A minibinder against the chi subunit of Escherichia coli DNA polymerase III

The surface of DNA polymerase III subunit chi covered by this binder combined exposed aromatic side chains, proline-rich loops and a cluster of acidic residues. The 88-residue minibinder lay across it with its first and third helices.

Target sequence: MKNATFYLLDNDTTVDGLSAVEQLVCEIAAERWRSGKRVLIACEDEKQAYRLDEALWARPAESFVPHNLAGEGPRGGAPVEIAWPQKRSSSRRDILISLRTSFADFATAFTEVVDFVPYEDSLKQLARERYKAYRVAGFNLNTATWK

Starting binder: NTREETLLAIKVNHGVAVFWVKRLAALAKIAKGQNKKDAIKAVKESSKELAEIEKLLKENDESKFKAIRESIQRIVEKLLRIIRRILQ

Co-folded model of the target and the binder:
Amino acid sequence: MKNATFYLLDNDTTVDGLSAVEQLVCEIAAERWRSGKRVLIACEDEKQAYRLDEALWARPAESFVPHNLAGEGPRGGAPVEIAWPQKRSSSRRDILISLRTSFADFATAFTEVVDFVPYEDSLKQLARERYKAYRVAGFNLNTATWK
Amino acid sequence: NTREETLLAIKVNHGVAVFWVKRLAALAKIAKGQNKKDAIKAVKESSKELAEIEKLLKENDESKFKAIRESIQRIVEKLLRIIRRILQ
């Protein structure tokens, strides 16, 4: 059974160079790691990946999330791994947190996927297209807000 | 956070910091001027600091875990700052 959760953003405020979605990704990744899950964060590009890699050193505060970029880090990789199209994860993970603008075919290898509905209207249409792609791929879909 | 989760996070992030040192060492070979000097110095200093942290981790003294986390974070921030300058 495959589940995809779309988290609804209620703002588009940038903090420390991080978009609202990127800020939320740090929170979700930390929570899933603490729940005993191995996490893959799939970024749109290398710049986003480096941005999130740096952010997780400081966010969430006091969490010290164990993380690395794909292809780096200790043997077996950190519980949270960050990848982008040119640098794919080599190890199996429990949860995909997707920052890709379009549906990623490799999402079908995951039983849990996290995606987002951005606050900016111009990006909502792409989120709707991803939502439809998950449904076609056999995911059970839901929406949520982060508490 | 349990003691075990905290220690795991520290060990993982210590290993990640070691890879950042190796990344900066490779960049130092192609860097020039002050960037090269800064990179070489940071590689040497950070390698020593990370080795001392490894020794501290073998003591398994939870009272030191906060200071160790802060040290690893400072080391990584230093390394990233230099790497960005070289890549710009």

All structures and effects on binding were computed, and none was tested by experiment. Each trial mutated the parent sequence, meaning the best binder up to that point.

The first trial put valine in place of Asn13 and histidine in place of Val16, in the binder's first helix. Both old residues touched target Trp57, and Asn13 also met target Phe64 and hydrogen-bonded to the backbone of Val65. After these mutations, the binder was predicted to hold the target more loosely than the parent sequence did. No reliable pose emerged. Valine cannot make a side-chain hydrogen bond, which may have contributed.

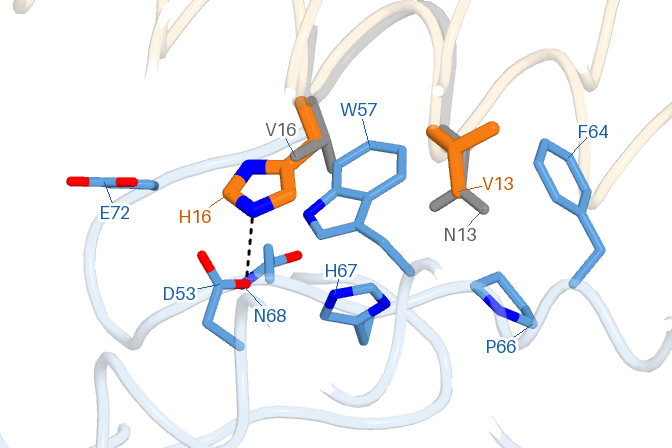
Valine in place of Asn13 and histidine in place of Val16, with old side chains gray, new ones orange and target residues, including Trp57, Phe64 and Pro66, blue. In every panel, a dashed line is a polar contact in that particular model; the description keeps to bonds found in a majority of the models.

The next trial put aspartate in place of Ala9, arginine in place of Ile10 and glutamate in place of Asn13. Ala9 rested against target Trp33 and Pro66, Ile10 grazed target Phe64, and Asn13 made its backbone bond. When these mutations were modeled, the complex was destabilized. Its geometry was uncertain, but three new charges probably suited this largely nonpolar patch poorly.

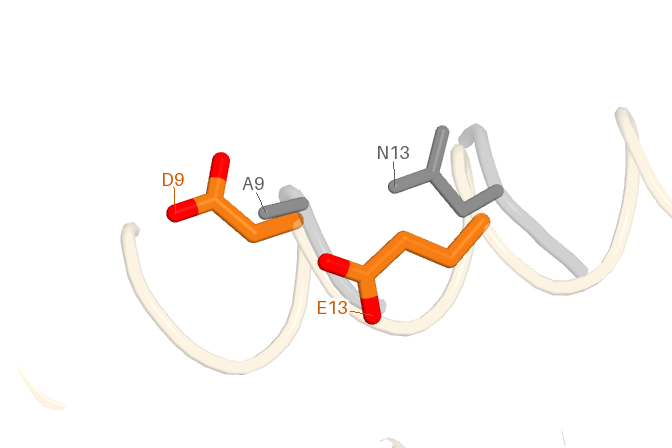
Glutamate in place of Asn13 and aspartate in place of Ala9, with the old binder laid onto the new pose.

Lysine in place of Arg23 came with two third-helix mutations, lysine in place of Arg69 and leucine in place of Ile72. Arg23 lay against target Tyr50 and hydrogen-bonded to it, while the other two touched target Phe64. The predicted effect on binding was essentially no change, and the parent sequence stayed. Lys23 formed a salt bridge with target Glu72, and the other two kept their partner, suggesting that similar side chains could do similar work.

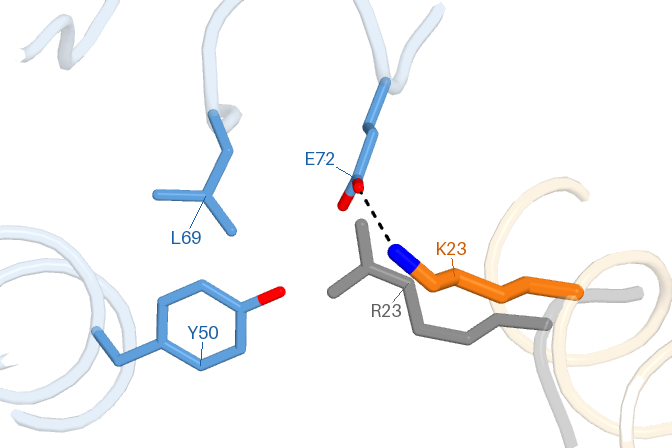
Lysine in place of Arg23, near target Tyr50, Leu69 and Glu72.

Proline in place of Asn1, a loop residue that brushed target Arg34, was paired with lysine in place of Arg23, the partner of target Tyr50. Together they slightly decreased the binder's predicted affinity. The pose was too uncertain to explain the small loss.

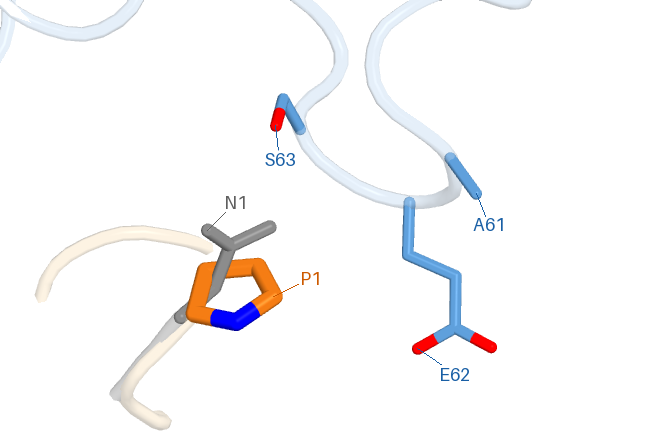
Proline in place of Asn1, near target Ala61, Glu62 and Ser63, with the old binder overlaid on the new pose.

Methionine in place of Ala9 and tryptophan in place of Val16 enlarged two small residues, the first facing target Trp33 and Pro66 and the second target Trp57. Placed in the parent sequence, they shifted computed binding unfavorably. No dependable pose was found, though the added bulk may have kept the first helix from settling onto the target.

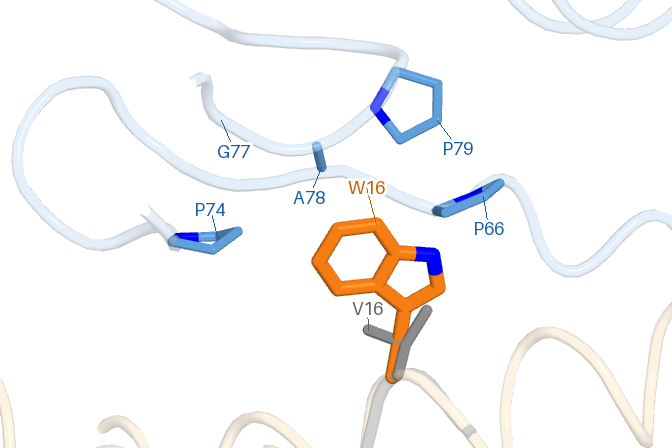
Tryptophan in place of Val16, near target Pro66, Pro74 and Ala78, with the old binder overlaid on the new pose.

Methionine in place of Asn1 changed only the terminal residue that skimmed target Arg34. Per the model, binding moved neither up nor down to any clear degree, and the mutation was not kept. The pose was unresolved, but the result fitted a peripheral position.

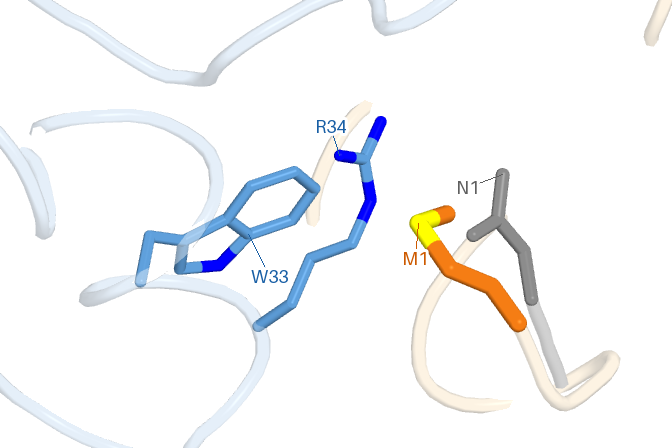
Methionine in place of Asn1, near target Trp33 and Arg34.

Lysine in place of Glu77 reversed the charge of a third-helix residue that had no lasting contact with the target. After this mutation, the binder was predicted to hold on far more tightly, and the variant became the parent sequence. Lys77 formed a salt bridge with target Glu54 and lay against Trp57. The binder shifted, gaining contacts with target Arg34 and Glu62 near its N terminus while giving up some first-helix packing. The likely cause was that repulsion from an acidic patch had become attraction.

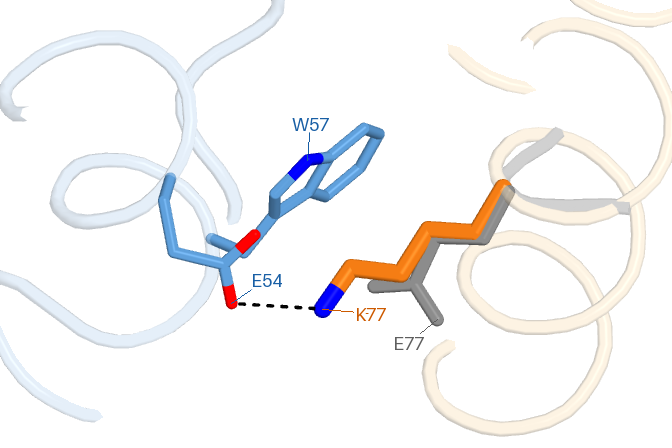
Lysine in place of Glu77, near target Glu54 and Trp57, with the old binder overlaid on the new pose.

Tyrosine in place of Trp20 was then combined with lysine in place of Arg23. In the new parent sequence, Trp20 touched target Asn68 and Glu72, both old residues hydrogen-bonded to the Glu72 backbone, and Arg23 also bonded to that of target Gly71. The modeled complex was about as stable as before, and the pair was set aside. In a shifted pose, Tyr20 bonded to target Asp53 and touched Trp57, while Lys23 made a salt bridge with target Glu72. Contacts lost near the binder's N terminus may have offset these gains.

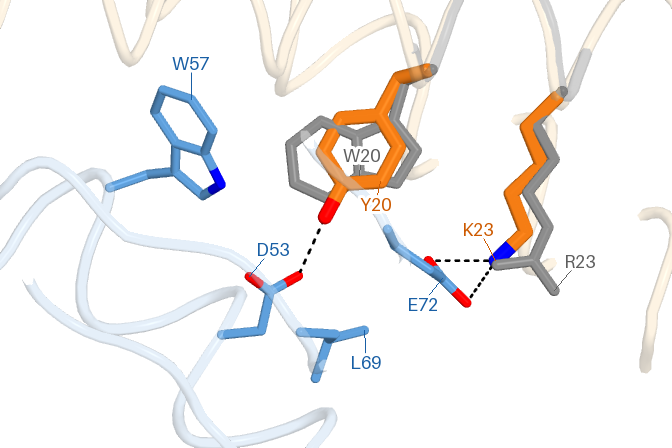
Tyrosine in place of Trp20 and lysine in place of Arg23, near target Asp53, Trp57 and Glu72, with the old binder overlaid on the new pose.

Another trial put isoleucine in place of Asn13 and methionine in place of Arg84. Asn13 sat against target Phe64 and Pro66 and bonded to the Phe64 backbone. Arg84, in the third helix, touched target Tyr50 and formed salt bridges with Asp53 and Glu72. The binding prediction was a large loss, with no trustworthy pose. Neither nonpolar replacement could supply those polar bonds, a plausible cause, though their shares could not be separated.

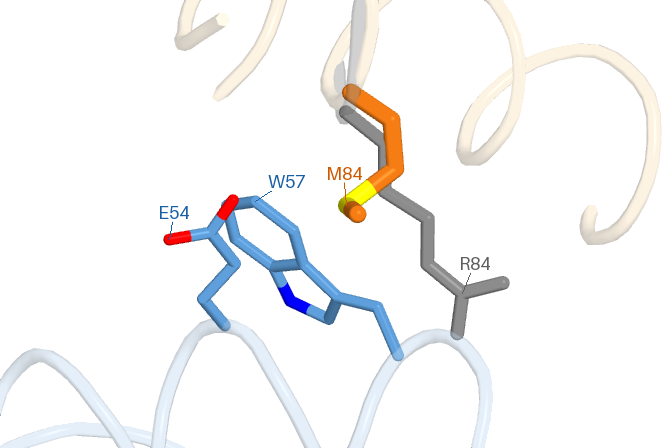
Methionine in place of Arg84, near target Glu54 and Trp57, with the old binder overlaid on the new pose.

Methionine in place of Gln73 and phenylalanine in place of Val76 altered two third-helix residues lying against target Trp57. The pair decreased the binder's expected affinity. Met73 met target Phe64 instead, Phe76 stayed on Trp57, and binder Asn1 and Glu5 lost contacts with target Arg34. An aromatic ring at position 76 may have been too bulky for the binder to sit as before.

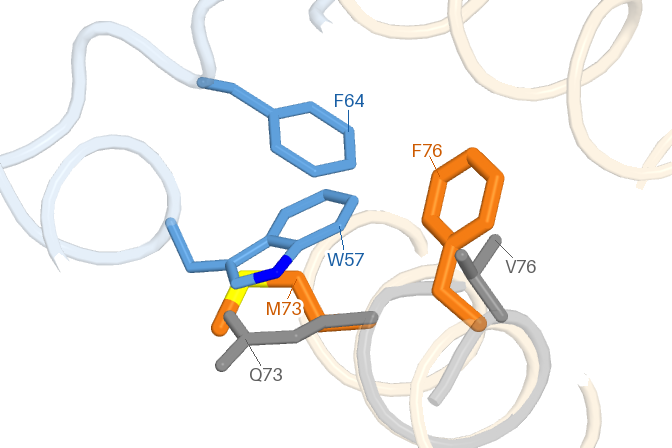
Methionine in place of Gln73 and phenylalanine in place of Val76, near target Trp57 and Phe64.

Next came lysine in place of Phe19, tyrosine in place of Lys77 and histidine in place of Arg84. Phe19 covered target Gly73 and Pro74, while Lys77 and Arg84 paired with the target's acidic cluster. In the parent sequence, these mutations shifted predicted binding very unfavorably. The pose moved, and Lys19 scarcely reached the target loop. Tyr77 and His84 both hydrogen-bonded to target Glu54, the former through the target's backbone, but this probably fell short of replacing the salt bridges and the Phe19 packing.

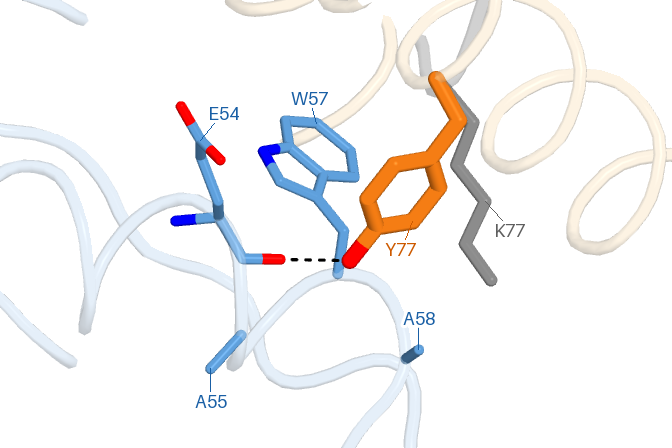
Tyrosine in place of Lys77, near target Glu54, Trp57 and Ala58, with the old binder overlaid on the new pose.

Leucine in place of Ile72, isoleucine in place of Gln73 and glutamine in place of Val76 were tried together. Ile72 touched target Phe64, and the other two touched target Trp57. Per the model, binding moved slightly upward, and all three were carried forward. Leu72 and Gln76 kept the old partners, while Ile73 reached both target rings. That nonpolar bridge may have helped, although no variant isolated it.

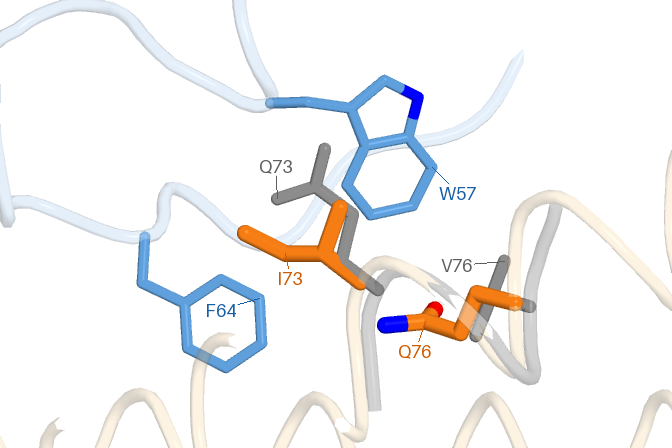
Isoleucine in place of Gln73 and glutamine in place of Val76, near target Trp57 and Phe64.

Tryptophan in place of Gln76 changed a single residue resting on target Trp57. Afterward, the binder was expected to hold the target far more loosely. Trp76 touched target Asp53 as well as Trp57, but binder Trp20 lost its contact with target Asn68 and its backbone bond, and binder Arg69 left target Glu62. As with phenylalanine, a large ring here seemed to disturb the fit elsewhere.

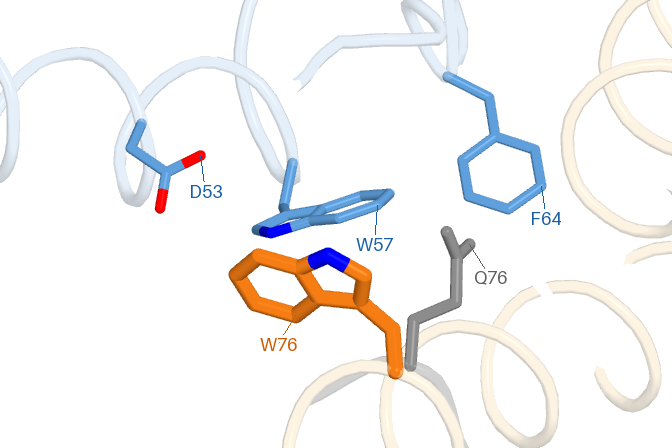
Tryptophan in place of Gln76, near target Asp53, Trp57 and Phe64.

Leucine in place of Val16 accompanied tyrosine in place of Trp20. Val16 now only grazed target Pro74, while Trp20 touched target Asn68 and bonded to the Glu72 backbone. When the pair was modeled, the complex was stabilized, and both entered the parent sequence. Leu16 nestled among target Pro66, Pro74 and Ala78, whereas Tyr20 made only glancing contacts. Leucine plausibly filled a nonpolar hollow that suited histidine and tryptophan less well, but none of the three was tested alone.

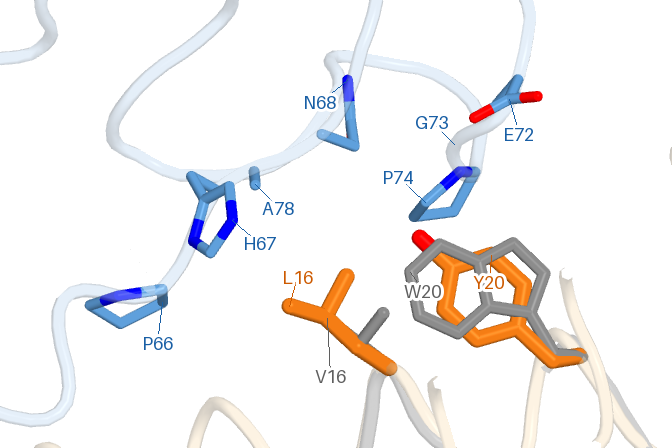
Tyrosine in place of Trp20 and leucine in place of Val16, near target Pro66, Asn68, Glu72, Pro74 and Ala78.

A further trial put methionine in place of Leu8, arginine in place of Ala9 and asparagine in place of Arg84. Leu8 and Ala9 touched target Trp33, Ala9 also met target Phe64, and Arg84 paired with target Asp53 and Glu72. The computed result was a large loss of binding. Met8 stayed on Trp33, and Arg9 gained backbone hydrogen bonds but brought its positive charge near target Arg34. Asn84 made only a hydrogen bond to target Glu72. Repulsion and the missing salt bridges could both have contributed.

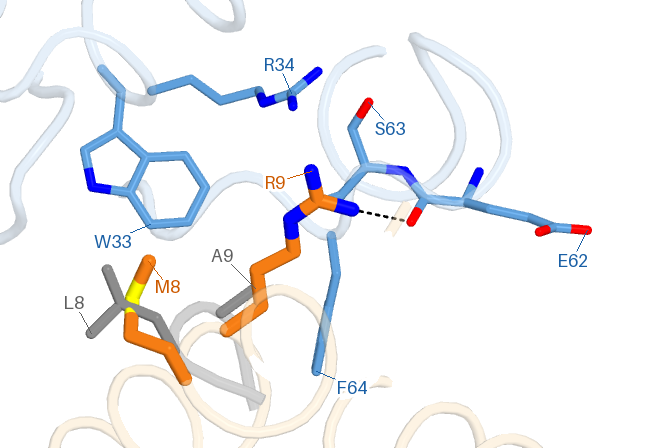
Arginine in place of Ala9 and methionine in place of Leu8, near target Trp33, Arg34, Glu62 and Phe64.

The best design overall differed from the start by carrying Leu16, Tyr20, Leu72, Ile73, Gln76 and Lys77. It was predicted to bind far better, with a confidently modeled interface.

Final binder: NTREETLLAIKVNHGLAVFYVKRLAALAKIAKGQNKKDAIKAVKESSKELAEIEKLLKENDESKFKAIRESLIRIQKKLLRIIRRILQ

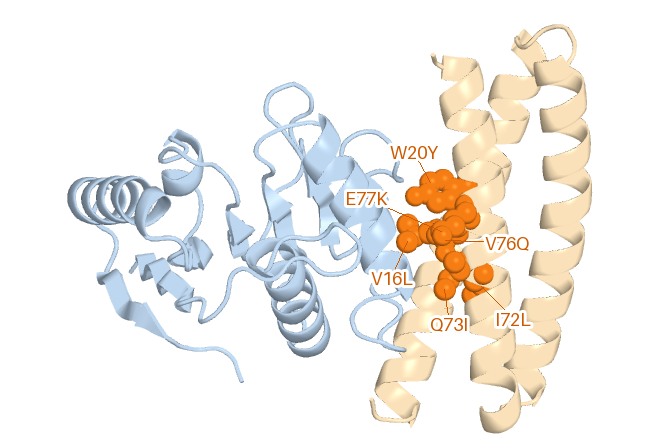
The final complex, with the target pale blue, the binder pale orange and side chains that differ from the start as orange spheres.

Above all, the predictions favored long, positively charged side chains facing target Asp53, Glu54 and Glu72. Binder Lys77 gave the clearest evidence, and every variant lacking Arg84 fared far worse, though always alongside other mutations. They also favored medium-sized nonpolar residues at binder positions 72 and 73 over target Phe64 and Trp57, and leucine at 16 among the target's prolines, flanked by binder Val12 and Phe19. The preferred designs kept a small alanine at 9 against target Trp33 and an asparagine at 13 bonding to the target backbone.

The models disfavored an acidic residue at binder position 77 and large rings at 76, where valine and glutamine were accommodated. On the weaker evidence of combined mutations, they also disfavored charge or bulk at 9, replacement of Asn13 and aromatic side chains at 16.